# Mutating a nanobody against a DUF1127 protein

The target is a small DUF1127 domain-containing protein from Rhodobacterales. Its binding site spans helices and connecting loops, where hydrophobic side chains lie among charged ones.

Target sequence: MAYLATRHAPSLSFAERLGEMKSHLTAAIKARRVYQRTFDELNSLSDRELADLGIARSNLRNIALEAAYGRYA

Starting nanobody: QVQLQESGGGLVQAGGSLRLSCAASGRISGIGYIGWFRKAPGKEREFVAAIFLKIGLPYYADSVKGRFAFSRDNAKNTVYLQMNSLKPEDTAVYYCVAKYPSSDGYSDAPRNKYWGQGTQVTVSS

Predicted complex (target, then binder):
């Protein structure tokens, strides 16, 4: 059984784990960017404009959270 | 500087559906949101739905949430409002509106908000 332990390099398993971590980090960064862009877009509206849309300024965080992360129960 | 053309209004029985269209032309880049307001006789104009274009976020008034759905065709610079489960109280003139972002917190002057001519929606009982 001479050498076939061989090319089963830890780097493949390590590379796969790094790829998964990178994918999760990328998704988290994107979600945070969606939150920030949503909040900034809505917060740039005046109080009168928000009222025209039926939006309370105190609710902007909840709207941005839903946009970024989807609904909670 | 943007021009808005609504279409798709008409007469429909309660429980029915209509799809409104709003085609935008002219200076389209930089619009913050495109949306719909409605005006019924004897009532003040009220918000219906809007889509914030930069972030792709549709937002609905509570009275239409779950019944109305926003969509868009970027190639045609057109937004759509699918109106389902229509009620007599949905009867109004529906106006498309486009709003450019305010430059500062104070000046959201009317010159950054542009309105279409309106399309009549009538829901009979």
């Amino acid at each position: 059984m001479a050498y076939l332990a061989t090319r089963h390099a830890p780097s493949l398993s390590f590379a796969e784990r790094l790829g998964e971590m990178k994918s999760h980090l990328t998704a988290a960064i994107k979600a945070r960017r969606v939150y920030q862009r949503t909040f900034d877009e809505l917060n740039s509206l005046s109080d009168r404009e928000l009222a025209d849309l039926g939006i309370a300024r105190s609710n902007l965080r909840n709207i941005a959270l839903e946009a970024a992360y989807g609904r909670y129960a | 500087q943007v021009q808005l053309q609504e279409s798709g209004g008409g007469l429909v029985q309660a429980g029915g559906s209509l799809r409104l269209s709003c085609a935008a032309s002219g200076r389209i880049s930089g619009i913050g949101y495109i949306g719909w307001f409605r005006k019924a006789p004897g009532k003040e104009r009220e918000f219906v739905a809007a889509i914030f274009l930069k972030i792709g976020l549709p937002y609905y008034a509570d009275s239409v949430k779950g019944r109305f759905a926003f969509s868009r065709d970027n190639a045609k610079n057109t937004v759509y409002l699918q109106m389902n489960s229509l009620k007599p109280e949905d009867t109004a003139v529906y106006y498309c509106v486009a709003k450019y972002p305010s430059s500062d917190g104070y000046s959201d002057a009317p010159r950054n908000k542009y309105w279409g001519q309106g399309t009549q929606v009538t829901v009979s009982s």

Numbering is sequential along each chain. Every structure here, and every gain, loss or neutral result, is computed rather than measured. Each variant is compared with the parent sequence, the best design up to that point.

## CDR1 and CDR2

The first variant is Y33I/I55N. The binder's Tyr33 rests on target Leu53, and its Ile55 lies against target Arg37, Thr38 and Glu41. With these mutations, affinity will probably fall sharply. No reliable pose emerges. Losing a ring and making a hydrophobic position polar could each weaken packing, and their effects cannot be separated.

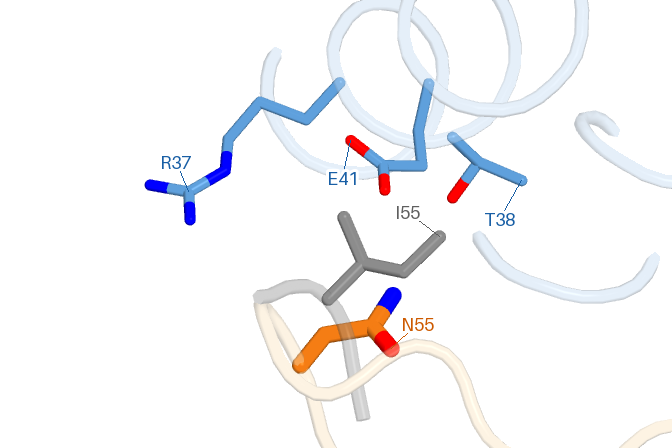
I55N near target Arg37, Thr38 and Glu41, with the old side chain gray, the new one orange and the target's residues blue. The close-ups each come from a single predicted structure, whose polar contacts are dashed; the text goes by what most predictions agree on, which may be fewer bonds.

L57Y replaces a CDR2 leucine that grazes target Thr38, Leu42, Ile63 and Ala67. The predicted outcome is a loss of binding. The complex cannot be modelled with confidence, perhaps because this largely nonpolar patch accommodates a hydroxyl poorly.

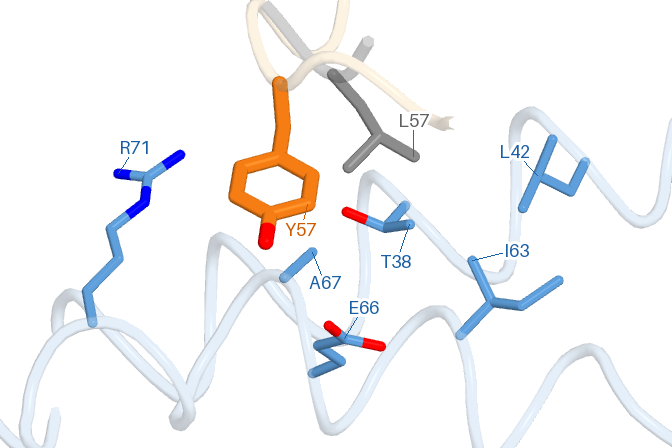
L57Y with target Thr38, Leu42, Ile63, Glu66, Ala67 and Arg71.

G32Y/Y59F changes the binder's Gly32, which just reaches target Glu41, and its Tyr59, which sits on target Ile55 and Ile63. With this pair, the modelled association deteriorates badly. There is no dependable pose. A ring at 32 may crowd the interface, or the hydroxyl at 59 may matter.

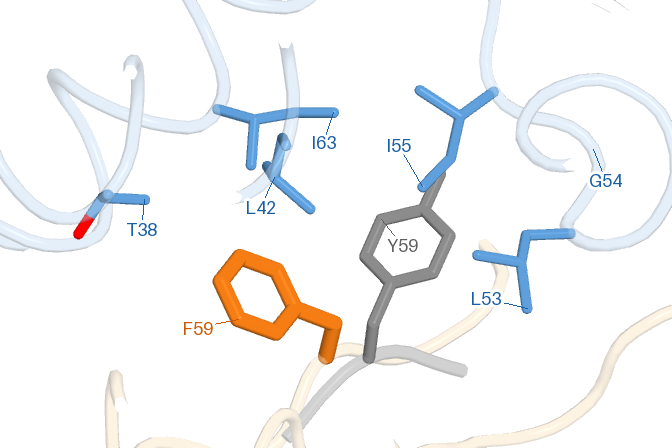
Y59F with target Leu53, Gly54, Ile55 and Ile63 among the surrounding residues.

## The CDR3 loop

A109S alters a binder alanine with no steady target contact. Introducing it is expected to raise binding, and it joins the parent sequence. Ser109 makes no steady contact either, but the binder's Tyr106 now packs against and hydrogen bonds to target Glu41, and forms a backbone hydrogen bond with target Ser44. The effect may be indirect, through the shape of the loop.

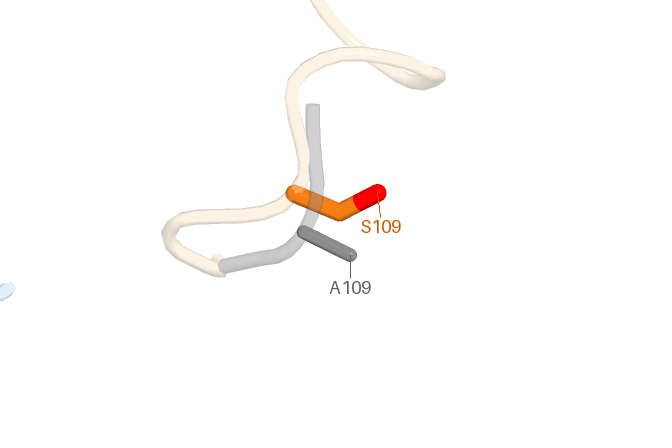
A109S, with no target residue close enough to draw.

In K99H/D108Q, the binder gives up Lys99, salt-bridged to target Glu49, and Asp108, which hydrogen bonds to target Ser46 and touches Arg48 but sits near the like-charged Glu49. Affinity will probably stay put, so the parent is kept. His99 packs on Glu49 and hydrogen bonds to it, Gln108 only brushes Ser46, and the recently gained Tyr106 contacts disappear. Relief of charge repulsion may offset these losses.

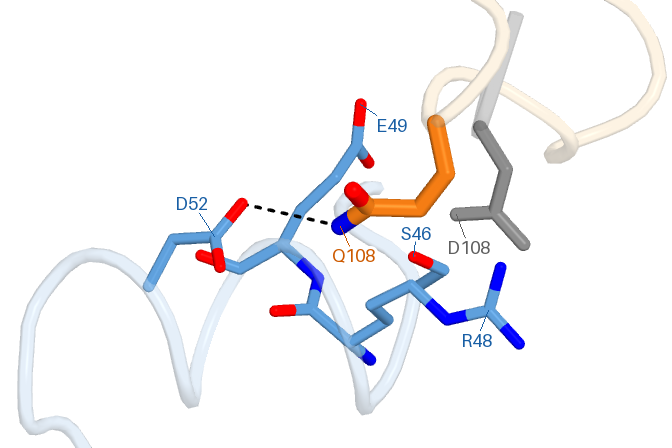
D108Q with target Ser46, Arg48, Glu49 and Asp52.

G105T/D108S changes the same aspartate along with the binder's Gly105, which lightly touches target Ser44. The computed outcome is a loss of binding. Neither new residue holds a target contact, and the same Tyr106 contacts go. Since the previous variant tolerates that loss, restricting a flexible glycine may contribute, though neither mutation is tested alone.

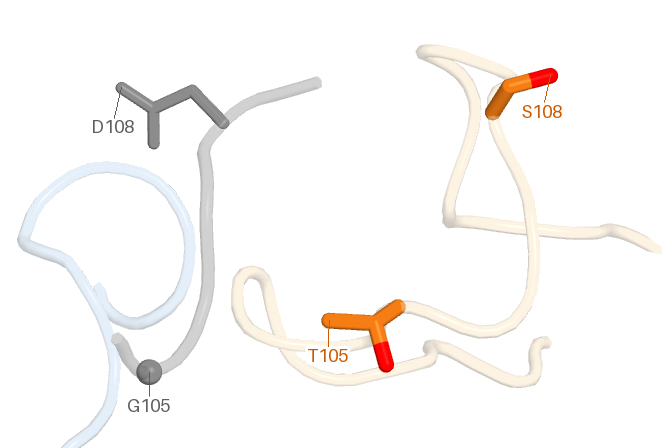
G105T and D108S, with no target residue within drawing range.

P101Y replaces a binder proline that has no lasting contact with the target. The modelled association seems to hold, and the parent stands. Tyr101 packs on target Glu41, but the binder's Tyr106 loses packing on target Ser44 and its Asp108 loses packing on target Arg48. This looks like an even trade.

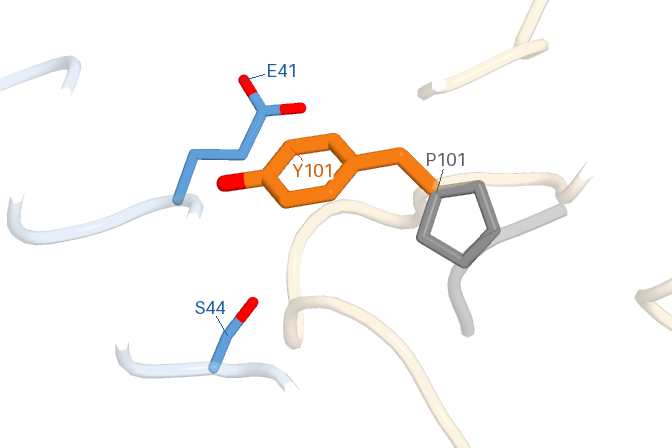
P101Y with target Glu41 and Ser44.

## Polar edges of the interface

G32Q puts an amide on the CDR1 position where glycine barely reaches target Glu41. Introducing it is predicted to raise binding, and it is carried forward alongside A109S. Gln32 hydrogen bonds to target Glu41 and Ser44, while the binder's Tyr106 gives up its hydrogen bonds to both. A slim, flexible polar side chain seems to serve this pair better.

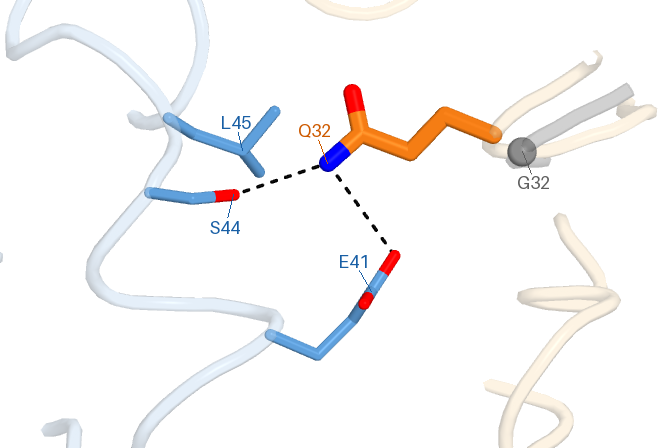
G32Q with target Glu41, Ser44 and Leu45.

P110D mutates another CDR3 proline without a steady target contact. Affinity will probably be unchanged, and the mutation is not kept. Asp110 also stays clear of the target. The binder's Ser109 gains a hydrogen bond to target Asp52, apparently worth little overall.

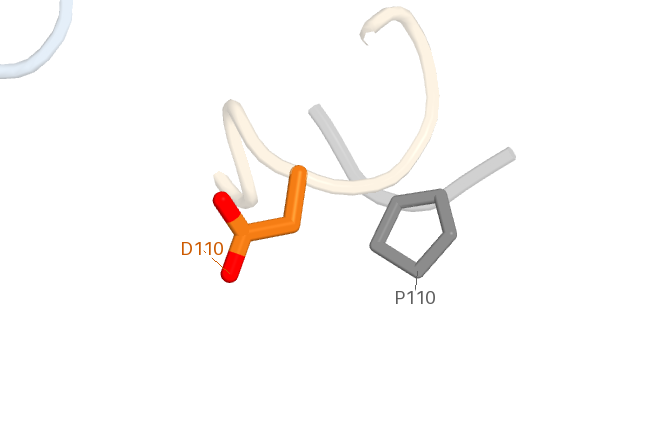
P110D, with no target residue near enough to show.

## CDR2 and its neighbors

F52M replaces the binder phenylalanine that contacts target Glu41, Leu42, Leu45 and Leu53. The predicted outcome is a large loss of binding. No convincing pose remains. Methionine is hydrophobic too, so the three leucines probably need the broad, rigid ring.

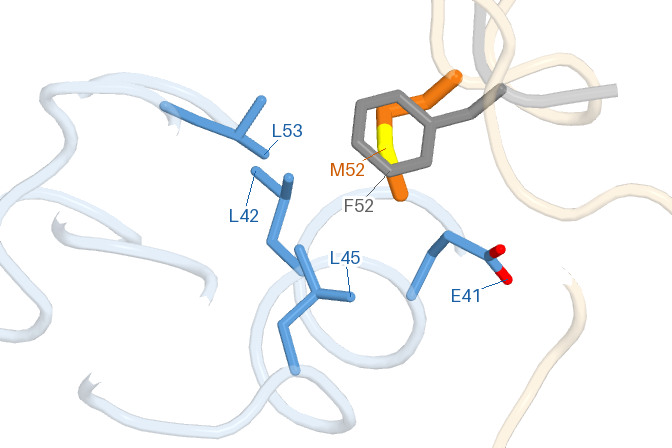
F52M with target Glu41, Leu42, Leu45 and Leu53.

I55V trims the binder isoleucine lying on target Arg37, Thr38 and Glu41. The computed association seems to hold, and the parent keeps isoleucine. Val55 loses Thr38 but retains the other two, suggesting that a smaller branched side chain covers enough of this helix.

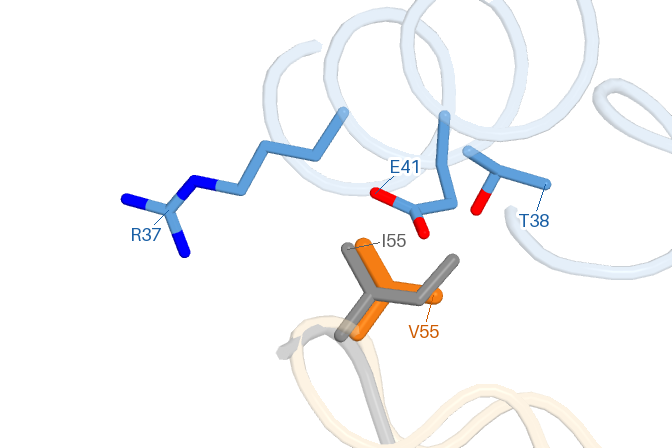
I55V with target Arg37, Thr38 and Glu41.

L57F/P101Y changes the binder's Leu57, now just touching target Thr38 and Ala67, and its Pro101, still without a steady contact. Introducing both is expected to raise binding, and both enter the parent sequence. Phe57 packs on target Thr38, Ile63 and Ala67, while Tyr101 packs on and hydrogen bonds to target Glu41. Phenylalanine plausibly fills the nonpolar patch without tyrosine's hydroxyl. P101Y was neutral in an earlier parent, but its hydrogen bond is new, so the credit cannot be divided.

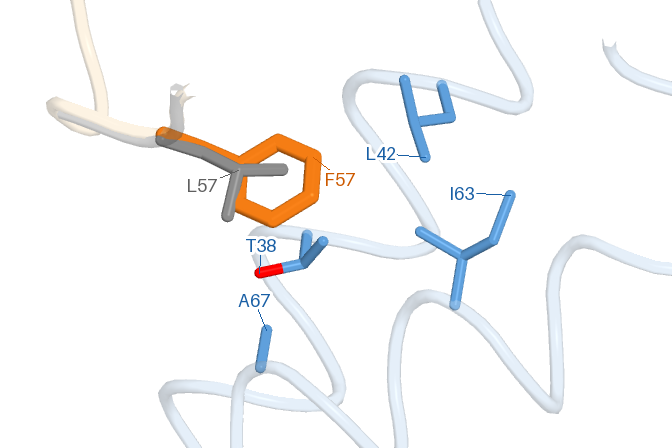
L57F with target Thr38, Leu42, Ile63 and Ala67.

F52N puts a small amide in place of the binder ring seated on target Glu41, Leu42, Leu45 and Leu53. Affinity will probably drop steeply. The variant has no trustworthy pose. As with methionine, loss of the ring is the likely cause, here compounded by polarity against leucines.

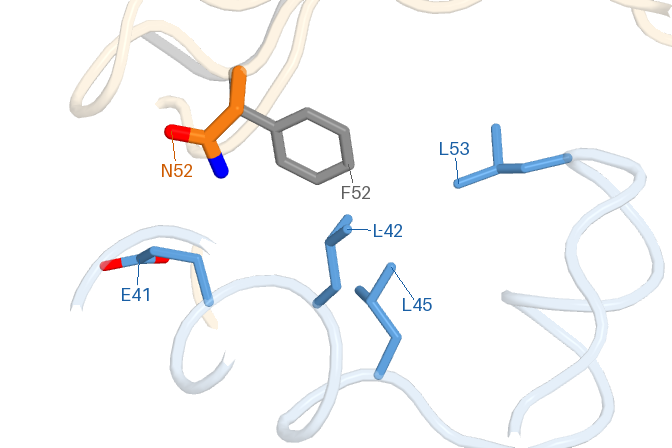
F52N with target Glu41, Leu42, Leu45 and Leu53.

## Around target Asp52 and its adjoining loops

K113N removes the CDR3 lysine that forms a salt bridge with target Asp52. The predicted outcome is no real change in binding, and the lysine stays. Asn113 has no steady contact, while the binder's Lys99 gains packing on target Leu45. The bridge may add little, as is common when water competes for the charges.

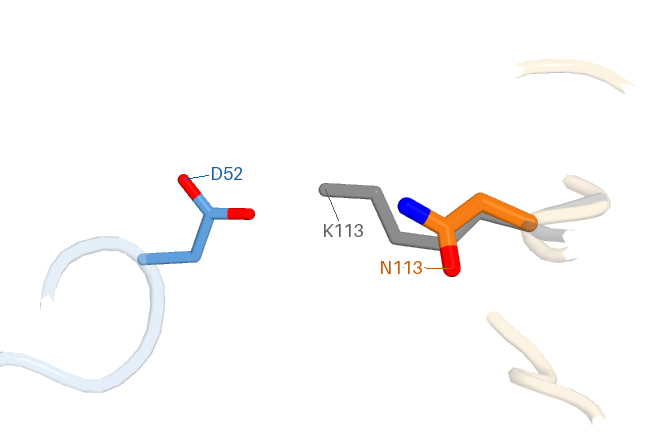
K113N with target Asp52.

Y59D substitutes an acid for the binder tyrosine resting on target Ile55 and Ile63. With it, the modelled association deteriorates severely. No credible pose is found. A short, charged side chain probably cannot cover two isoleucines and is costly to bury there.

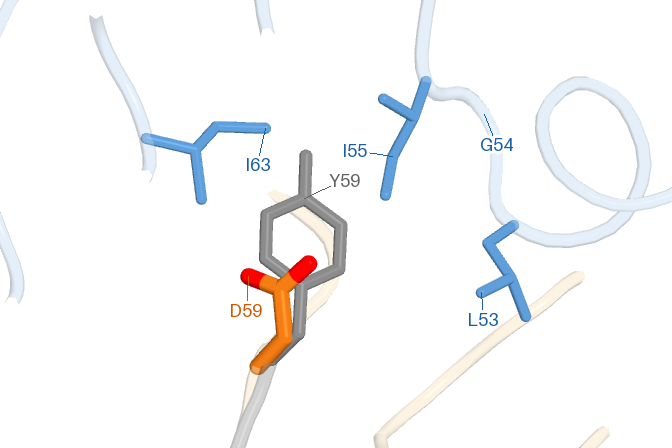
Y59D with target Leu53, Gly54, Ile55 and Ile63.

Y59P exchanges that same tyrosine, on the same two isoleucines, for proline. Introducing it is predicted to lower binding. Pro59 keeps target Ile55 but loses Ile63. The binder's Phe57 leaves target Thr38 and Ala67, and its Gln32 releases target Ser44. New contacts form, from binder Ile55 and Phe57 to target Leu42 and from binder Asp108 to target Ser46, but evidently do not compensate. The aromatic ring may help hold the whole interface in register.

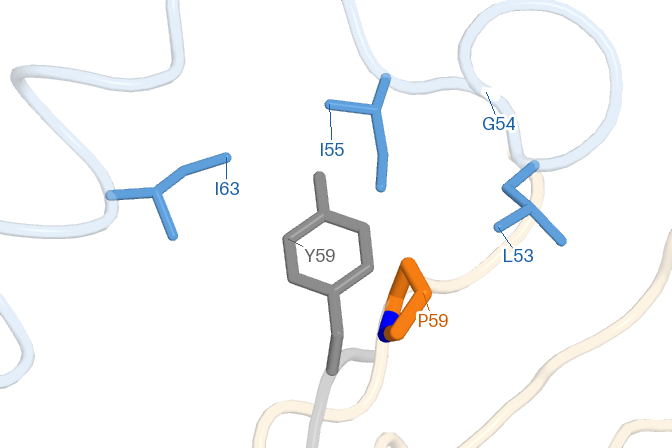
Y59P with target Leu53, Gly54, Ile55 and Ile63.

D108Q on its own neutralizes the binder aspartate, which in this parent forms a salt bridge with target Arg48. Affinity will probably stay about the same, and the mutation is not adopted. Gln108 has no steady contact, so this bridge too appears dispensable.

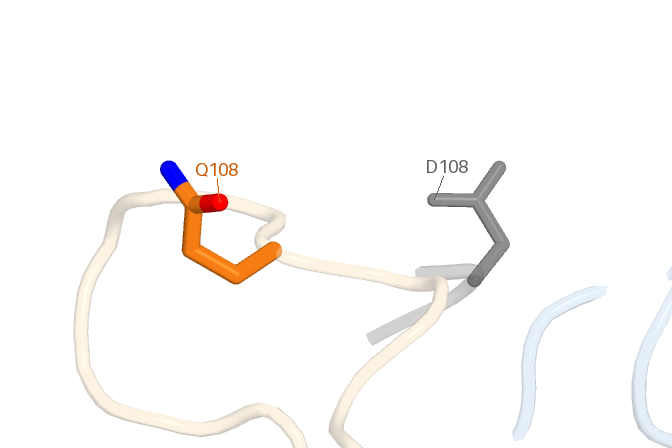
D108Q, with no target residue close enough to appear.

## What the target wants

The best design carries G32Q/L57F/P101Y/A109S. It has a confidently modelled interface and is predicted to bind far better than the starting nanobody.

Final sequence: QVQLQESGGGLVQAGGSLRLSCAASGRISGIQYIGWFRKAPGKEREFVAAIFLKIGFPYYADSVKGRFAFSRDNAKNTVYLQMNSLKPEDTAVYYCVAKYYSSDGYSDSPRNKYWGQGTQVTVSS

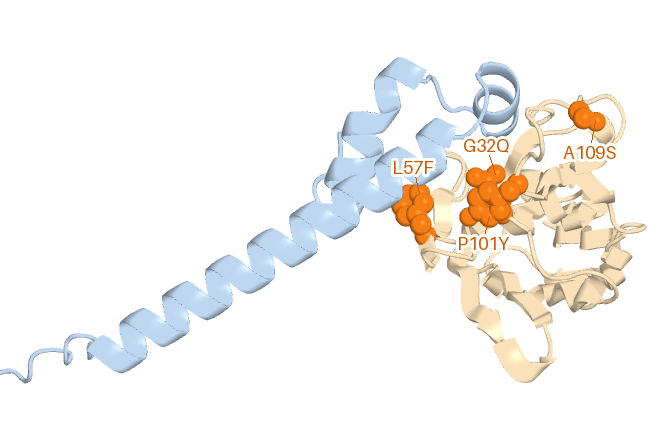
The final complex, with the target pale blue, the binder pale orange and the side chains that differ from the start as orange spheres.

The predictions favor an aromatic core in CDR2: Phe52 on target Leu42, Leu45 and Leu53, Tyr59 on target Ile55 and Ile63, and Phe57 on target Thr38, Ile63 and Ala67. Binder position 55 accepts isoleucine or valine. The binder's Tyr33 and Phe47 also cover target Leu53, and its Phe37 meets target Asp52, though none is tested individually.

At the edge, the predictions favor hydrogen bonds to target Glu41 and Ser44 from the binder's Gln32, with Tyr101 as a second partner for Glu41. Ser109 seems to help indirectly. The binder's salt bridges from Asp108 and Lys113 can each be given up, that from Lys99 appears replaceable in a double mutation, and that from Lys65 to target Glu66 is untested.

The main things to avoid are losing the rings at binder positions 52 and 59, placing tyrosine at 57, and putting polar or charged side chains against the target's leucines and isoleucines.